The target is a DUF1877 domain-containing protein from Gammaproteobacteria.

Target sequence: MSMSGFFKAFNADQLSAMAEDHSLIDQWIFEEEKYLLETDVENAWHVLAEVLDGDGFHVGEHIEDALSMGCFLVSPEDAAEQAENLANWTHEEIIENLQNLDEGADLYRLDSYKEDEQSLLNEFDKLVKFYSECSKNGFGILHYVA

Starting minibinder sequence: MSEKERFEVLKKLYRLLVNGQYDEFERYASQYDVEGEIYKDIKLAYKVYRSWYRSWRRRGRRRRGRRRR

Backbone model:
Amino acid sequence: MSMSGFFKAFNADQLSAMAEDHSLIDQWIFEEEKYLLETDVENAWHVLAEVLDGDGFHVGEHIEDALSMGCFLVSPEDAAEQAENLANWTHEEIIENLQNLDEGADLYRLDSYKEDEQSLLNEFDKLVKFYSECSKNGFGILHYVA
Amino acid sequence: MSEKERFEVLKKLYRLLVNGQYDEFERYASQYDVEGEIYKDIKLAYKVYRSWYRSWRRRGRRRRGRRRR
Repeated sequence: MSMSGFFKAFNADQLSAMAEDHSLIDQWIFEEEKYLLETDVENAWHVLAEVLDGDGFHVGEHIEDALSMGCFLVSPEDAAEQAENLANWTHEEIIENLQNLDEGADLYRLDSYKEDEQSLLNEFDKLVKFYSECSKNGFGILHYVA
Repeated sequence: MSEKERFEVLKKLYRLLVNGQYDEFERYASQYDVEGEIYKDIKLAYKVYRSWYRSWRRRGRRRRGRRRR
């Protein structure tokens, strides 16, 4: 069993509802699938967060009592800001940062991504596209690891 | 195991870790784990996830994109 990073888009009214009633988070993710867009970064969530200096990941309100291990609720405003931050990264910068990570660093599946750098870039490209679409539509984001 | 069942297993394992119930975590995980991978993966994810939250709260929001441009 491996852990993946998931990103689900919601409009502002949905985000407000989930912030007021955390039980809606589990319900809308698994039972009713109320999200408007979705992506995932596979197992890359830890390595990507590190090489991107937290852009796209270190954002939003932490909700600890939802889903398996909690989640982050990201406002539409913060999502748009992160879309800009992510768009400024280049593949060359990401690979340089990946190569500079200590092999002994306690990063989830680091060896796999050092051995297959293109897979990390593919997940990054999915994330940039997702954030861009959220920004264009005024969506916020719920992201979580499961 | 179904996706819903997997989700409930992960939720219980996470709660046991947060509560410091490591022996109960090991016993429960052993019912679903092959070669200890679930325990290792969840323990690492929990540690990291808590670190992300603490980092964001302490630092506040900072602009990061400009530093390279």

All structures and binding outcomes here are in silico predictions, based on a model's assessment of the interface rather than on measurement.

The first design combines p.Phe7Val and p.Tyr53Ile and is predicted to strengthen binding. In binder helix 1, Val7 retains the contacts of phenylalanine with target Phe30, Leu67 and Ser68, while in helix 3, Ile53 keeps target His62 but loses Phe72. Binder Glu3 also reaches target Phe30 and Tyr144. The smaller hydrophobic side chains may let the helices settle more closely, although their effects cannot be separated. This design becomes the parent, on which further mutations are made and judged.

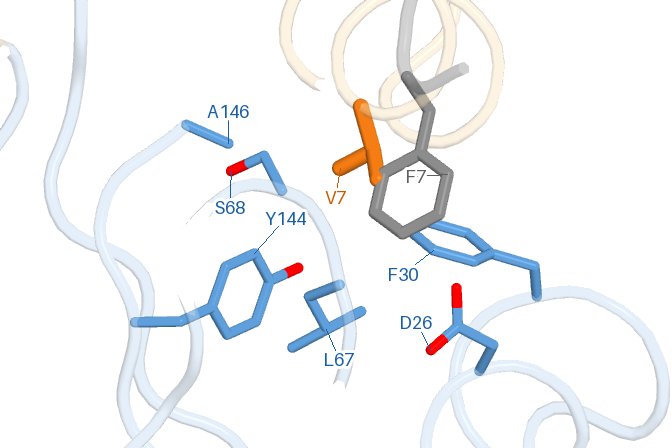
The p.Phe7Val site, with the old side chain in gray, the new one in orange and target residues, including Phe30, Leu67 and Ser68, in blue. Each close-up shows one of several predicted models, with close polar atoms joined by dashes; the text follows the consensus of the predictions, so the two can differ.

Introducing p.Asp41Tyr and p.Lys47Gln into helix 3 is predicted to weaken binding. Binder Asp41 forms a hydrogen bond with target Tyr108 and a salt bridge with Arg109, whereas tyrosine only rests against Tyr108. Glutamine likewise gives up the salt bridge from binder Lys47 to target Asp106. Removing these charge pairs with little in return may explain the result, and the parent is kept.

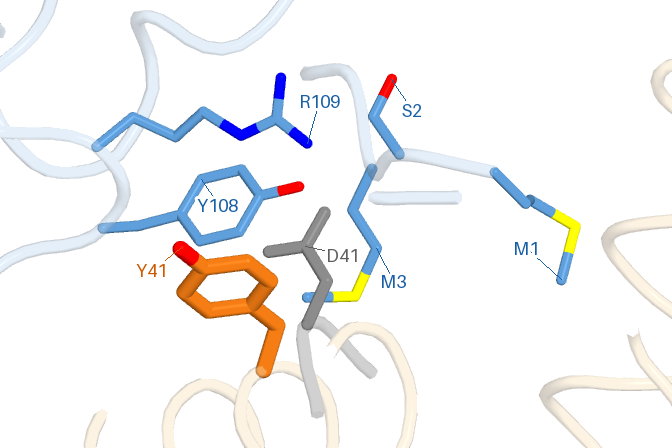
The p.Asp41Tyr mutation beside target Met3, Tyr108 and Arg109.

With p.Lys11Glu and p.Arg58Glu, the complex is predicted to be destabilized. In the parent, binder Lys11 pairs with target Asp26 and lies against Leu67, while binder Arg58 has no lasting contact. A glutamate facing Asp26 would plausibly be repelled, but this design cannot be placed reliably on the target, so its contacts are unknown. Neither mutation is retained.

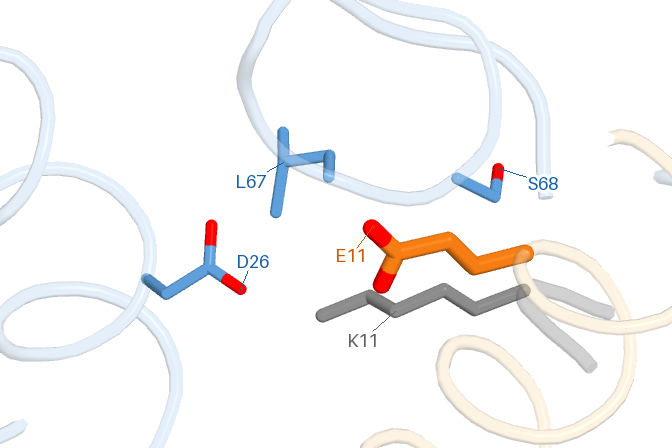
The p.Lys11Glu site with target Asp26, Leu67 and Ser68.

The pair p.Lys4Arg and p.Arg66Asn leaves predicted binding essentially unchanged. In helix 1, arginine preserves the lysine's salt bridge to target Glu31 and its packing against Phe30, as suits another long, positive side chain. Asn66, in the binder's tail, loses a salt bridge to target Asp55, which appears dispensable. The parent stays.

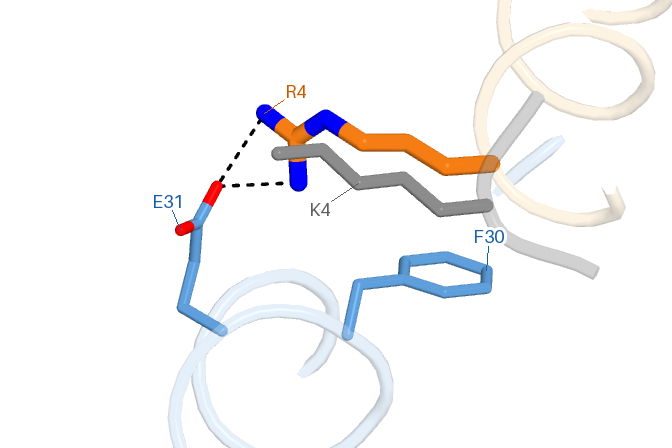
Target Phe30 and Glu31 around the p.Lys4Arg mutation.

Weaker binding is predicted for p.Ala45Trp with p.Trp56Phe, both in helix 3. Binder Trp45 keeps the alanine's contact with target Met3 but exchanges Tyr108 for Met69. Binder Phe56 meets the same target residues as tryptophan: His58, Val59, Gly60 and Phe72. Nearby, binder Tyr46 and Val48 lose contacts, so bulk at position 45 may disturb its neighbours, though the smaller ring at 56 could also contribute. The design is set aside.

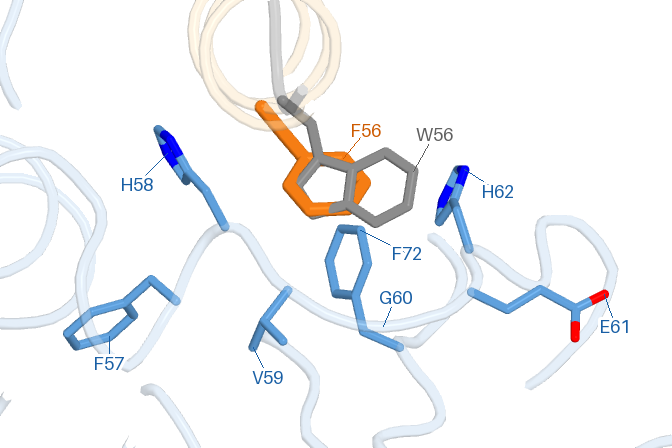
The p.Trp56Phe mutation alongside target His58, Val59, Gly60 and Phe72.

Combining p.Lys11Glu with p.Tyr49Ala is predicted to destabilize the complex severely. Alanine lacks the ring that binder Tyr49 lays against target Trp45, Met69 and Val145, and the charge facing target Asp26 is again reversed. Helices 1 and 3 may therefore both lose an anchor, although no dependable bound structure emerges to confirm this. Both mutations are dropped.

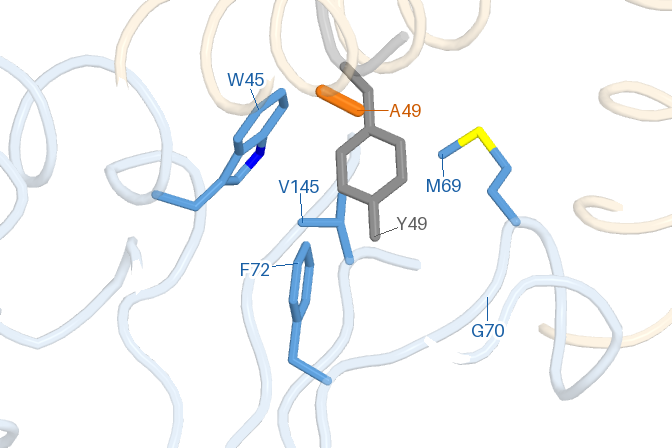
The p.Tyr49Ala site, laid onto the parent's pose, with target Trp45, Met69, Phe72 and Val145.

Together, p.Tyr49Met and p.Trp56Tyr are predicted to strengthen binding greatly. Binder Met49 keeps target Val145 and trades Trp45 and Met69 for Phe72. Binder Tyr56 still lies along target His58, Val59 and Gly60, but reaches Glu61 instead of Phe72. The whole binder shifts, bringing its Leu44, Ala45 and Trp52 against target His46, Met69 and Phe72, respectively, while its Asp41 loses the polar bonds to target Tyr108 and Arg109. A flexible methionine and a narrower ring may allow helix 3 to seat better, although neither can be credited alone. This design is the new parent.

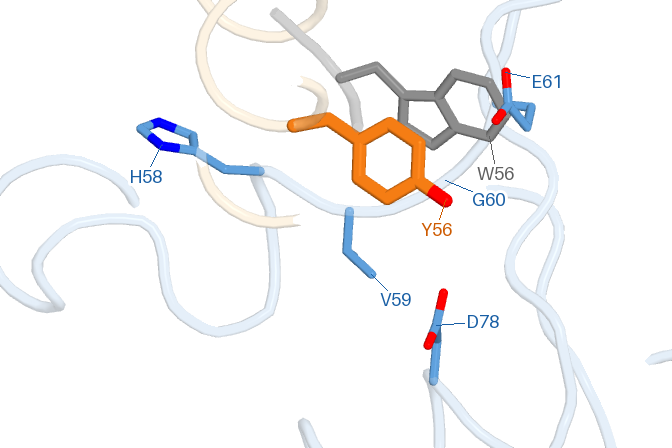
The p.Trp56Tyr site with target His58 to Glu61 and Asp78, the old binder laid onto the new pose.

A large loss of stability is predicted for the complex carrying p.Leu44Glu and p.Met49Leu. Binder Leu44 sits against target His46 and Tyr108, and glutamate replaces this packing with a negative charge close to target Asp106. Binder Leu49 keeps target Phe72 and Val145 and adds Met69, making position 44 the likelier cause. Salt bridges from binder Asp41 and Lys47 return without compensating, and the parent is retained.

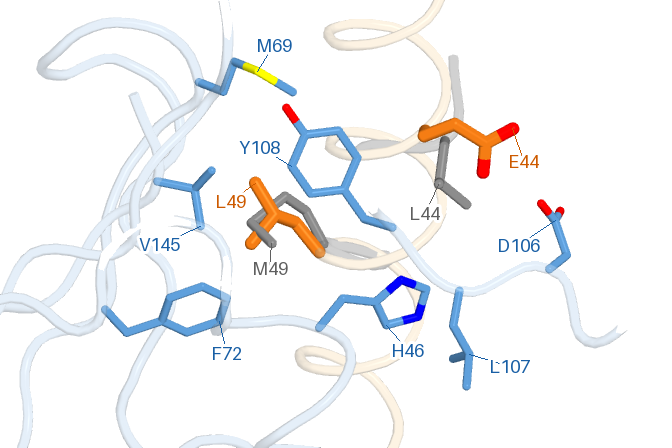
The p.Met49Leu and p.Leu44Glu mutations among target His46, Phe72, Asp106, Tyr108 and Val145.

The next design, p.Arg6His with p.Glu37Asn, is predicted to stabilize the complex. In helix 1, Arg6 hydrogen-bonds to the backbone of target Ser2 and Ala146; histidine keeps the Ser2 bond and adds packing against target Met1. The backbone of binder Val7 gains a hydrogen bond to target Ser68, and binder Leu10 reaches target Met69. Position 37 in helix 3 has no persistent contact in either form, so the compact histidine is the more plausible contributor, though it is not tested alone. Both mutations pass into the parent.

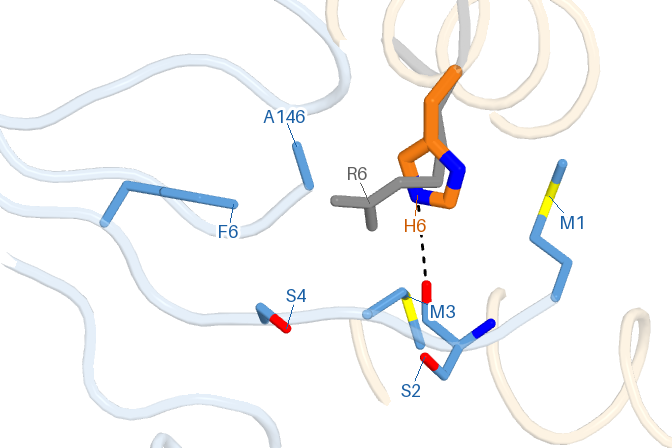
The p.Arg6His mutation near target Met1, Ser2 and Ala146.

Binding is predicted to weaken sharply with p.Val7Pro and p.Arg59Ala. Binder Val7 engages target Phe30, Leu67 and Ser68, whereas proline only grazes Ser68. Proline lacks a backbone amide hydrogen and may distort helix 1, consistent with binder Lys4, His6 and Val9 also losing interactions. Alanine at 59, in helix 3, removes only a marginal contact with target Asp53. The parent is unchanged.

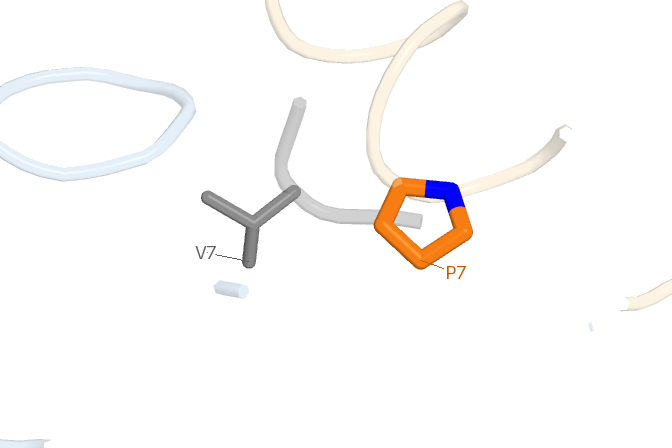
The p.Val7Pro site, with the old binder laid onto the new pose and no target residue near enough to draw.

The mutations p.Val7Arg and p.Tyr56Trp are predicted to destabilize the complex markedly. Binder Arg7 keeps target Phe30 and the backbone bond to Ser68 but no longer packs against Leu67 or Ser68, and binder Lys11 loses its salt bridge to target Asp26. At position 56, tryptophan touches target Asp78 without the hydrogen bond that tyrosine makes in the parent, and it leaves Glu61. Either change could be responsible, and neither is kept.

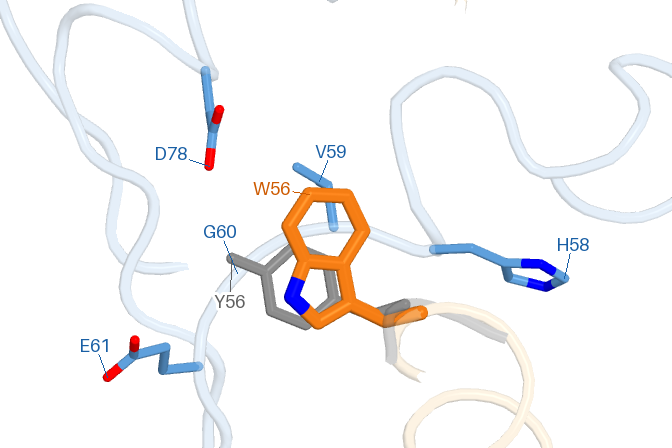
Target His58 to Glu61 and Asp78 around the p.Tyr56Trp mutation.

For p.Asp41Glu with p.Leu44Ile, the prediction is much weaker binding. The longer binder Glu41 adds a hydrogen bond to target Tyr108 and a salt bridge to Arg109. Binder Ile44, however, keeps only Tyr108, whereas leucine also reaches target His46 and Asp106. Branching close to the backbone may fit this surface poorly, and the more distant hydrogen bonds to target Ser68 and Asp78 disappear too. The design is discarded.

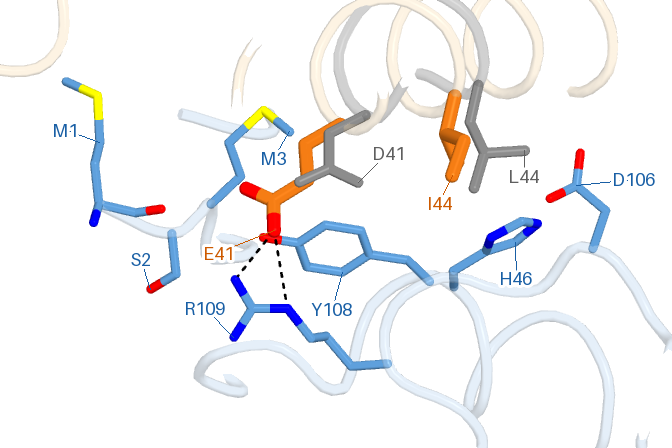
The p.Leu44Ile and p.Asp41Glu mutations with target His46, Asp106, Tyr108 and Arg109.

Pairing p.Arg50Pro with p.Arg68Gln is predicted to destabilize the complex substantially. Proline removes the salt bridge from binder Arg50 to target Glu64, while position 68 in the tail has no stable contact before or after. The binder moves, and its Leu44 parts from target His46. A proline within helix 3 probably disturbs the backbone that presents the neighbouring side chains. The parent remains in place.

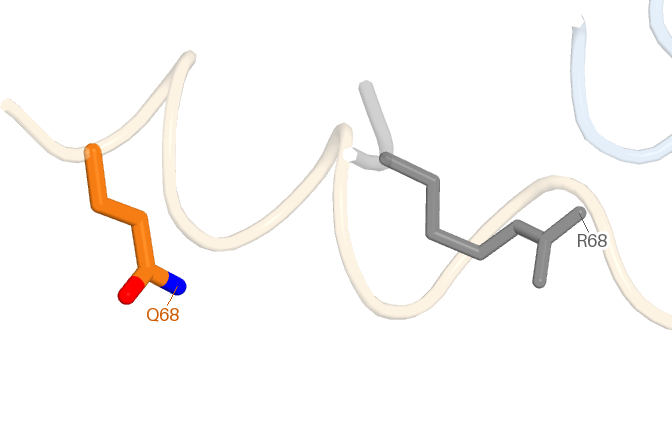
The p.Arg68Gln site, with the old binder overlaid on the new pose and no target residue within drawing range.

A design bearing p.Leu13Trp and p.Leu44Tyr is predicted to weaken binding considerably. In helix 1, Trp13 reaches target Met1, where leucine has no sustained contact. Binder Tyr44 keeps target Tyr108 and hydrogen-bonds to Asp106, but loses His46. The binder is displaced, separating its Met49 from target Val145 and its Ile53 from target Phe72. The larger rings may win local contacts at the expense of the overall fit, and neither is carried forward.

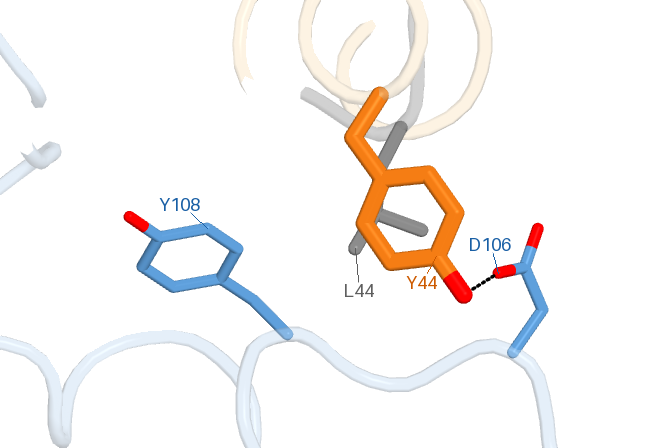
The p.Leu44Tyr site with target Asp106 and Tyr108, the old binder laid onto the new pose.

The complex is predicted to be less stable with p.Lys4Val and p.Arg66His. Binder Val4 still touches target Phe30 but cannot replace the lysine's salt bridge to Glu31. Tail position 66 is disengaged in both this design and its parent. Since arginine at position 4 is tolerated, the missing positive charge is a reasonable explanation. The parent is kept.

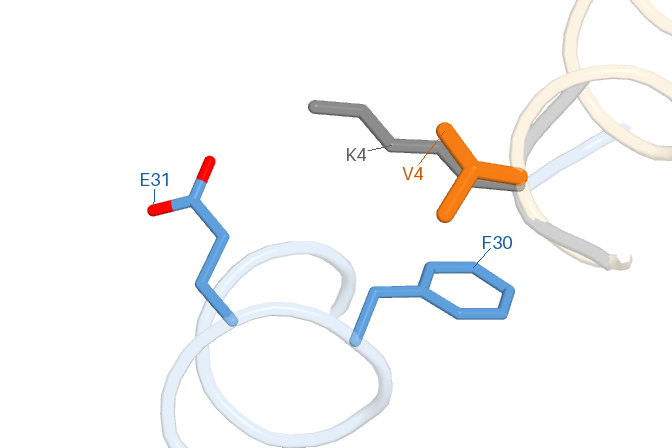
The p.Lys4Val mutation facing target Phe30 and Glu31.

Predicted binding stays about the same after p.Val9Ile and p.Arg68Glu. In helix 1, isoleucine rests against target Met1 just as valine does, and tail position 68 makes no regular contact with either charge. Binder Glu3 and Lys47 gain polar interactions with target Tyr144 and Asp106, respectively, without evident benefit. These mutations are not adopted.

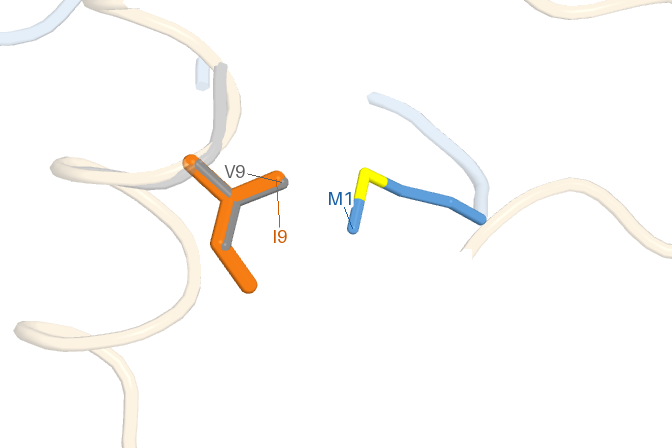
The p.Val9Ile mutation next to target Met1.

Introducing p.Ile42Trp and p.Trp52Thr into helix 3 is predicted to weaken binding greatly. Binder Trp52 lies among target Trp45, Ala49, Phe57, His58, Phe72, His143 and Val145, of which threonine retains only His58. Binder Trp42 packs against target Met3 and Met69, where isoleucine merely brushes Met3. Vacating the largely aromatic pocket around position 52 probably dominates, although the mutations are not examined separately. Neither is kept.

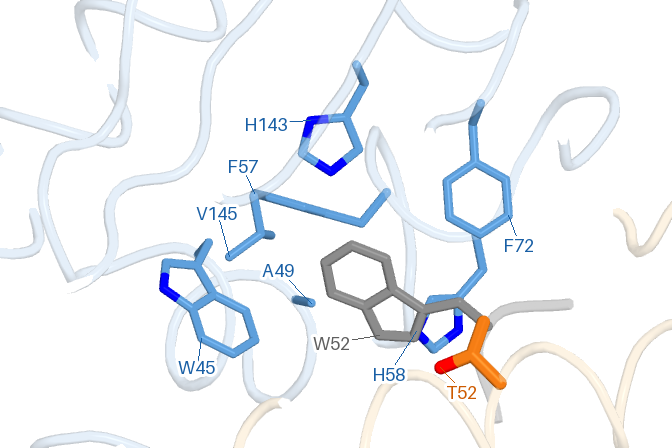
The p.Trp52Thr site with target Trp45, Phe57, His58, Phe72 and His143.

The best design overall is therefore the parent carrying p.Arg6His, p.Phe7Val, p.Glu37Asn, p.Tyr49Met, p.Tyr53Ile and p.Trp56Tyr, which is predicted to bind far more strongly than the starting minibinder, with a confidently modelled interface.

Final sequence: MSEKEHVEVLKKLYRLLVNGQYDEFERYASQYDVEGNIYKDIKLAYKVMRSWIRSYRRRGRRRRGRRRR

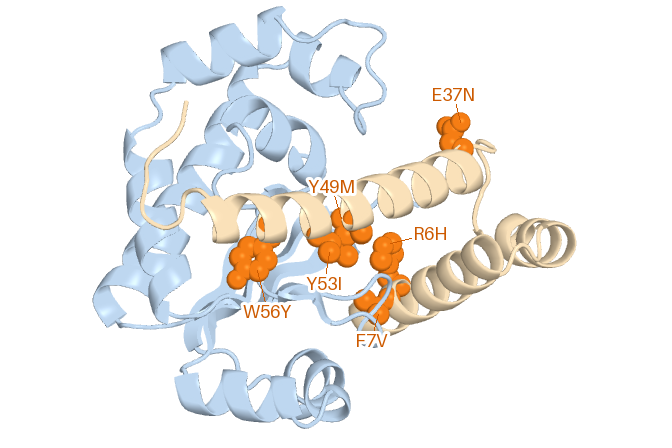
The whole final complex, with the target in pale blue, the binder in pale orange and side chains that differ from the start as orange spheres.

Against this target, the predictions favor two intact helices with closely fitted side chains, bearing in mind that every mutation is assessed as part of a pair. On binder helix 3, they favor tryptophan at 52 for the pocket around target Trp45, Phe57 and Phe72, flanked by a flexible methionine at 49 and a compact hydrophobic residue at 53. Tyrosine at 56 covers the target loop from His58 to Gly60 and can hydrogen-bond to Asp78. Leucine at 44 spans target His46 and Tyr108, and every design replacing it has much weaker predicted binding.

On binder helix 1, the predictions favor histidine at 6 against the target's N terminus, a small hydrophobic residue at 7 against target Phe30 and Leu67, and positive charges at 4 and 11 opposite target Glu31 and Asp26. The binder's tail appears to matter little. The predictions disfavor proline in either helix, acidic residues facing target Asp26 or Asp106, very small side chains at binder positions 49 and 52, and extra bulk or salt bridges gained at the cost of existing packing.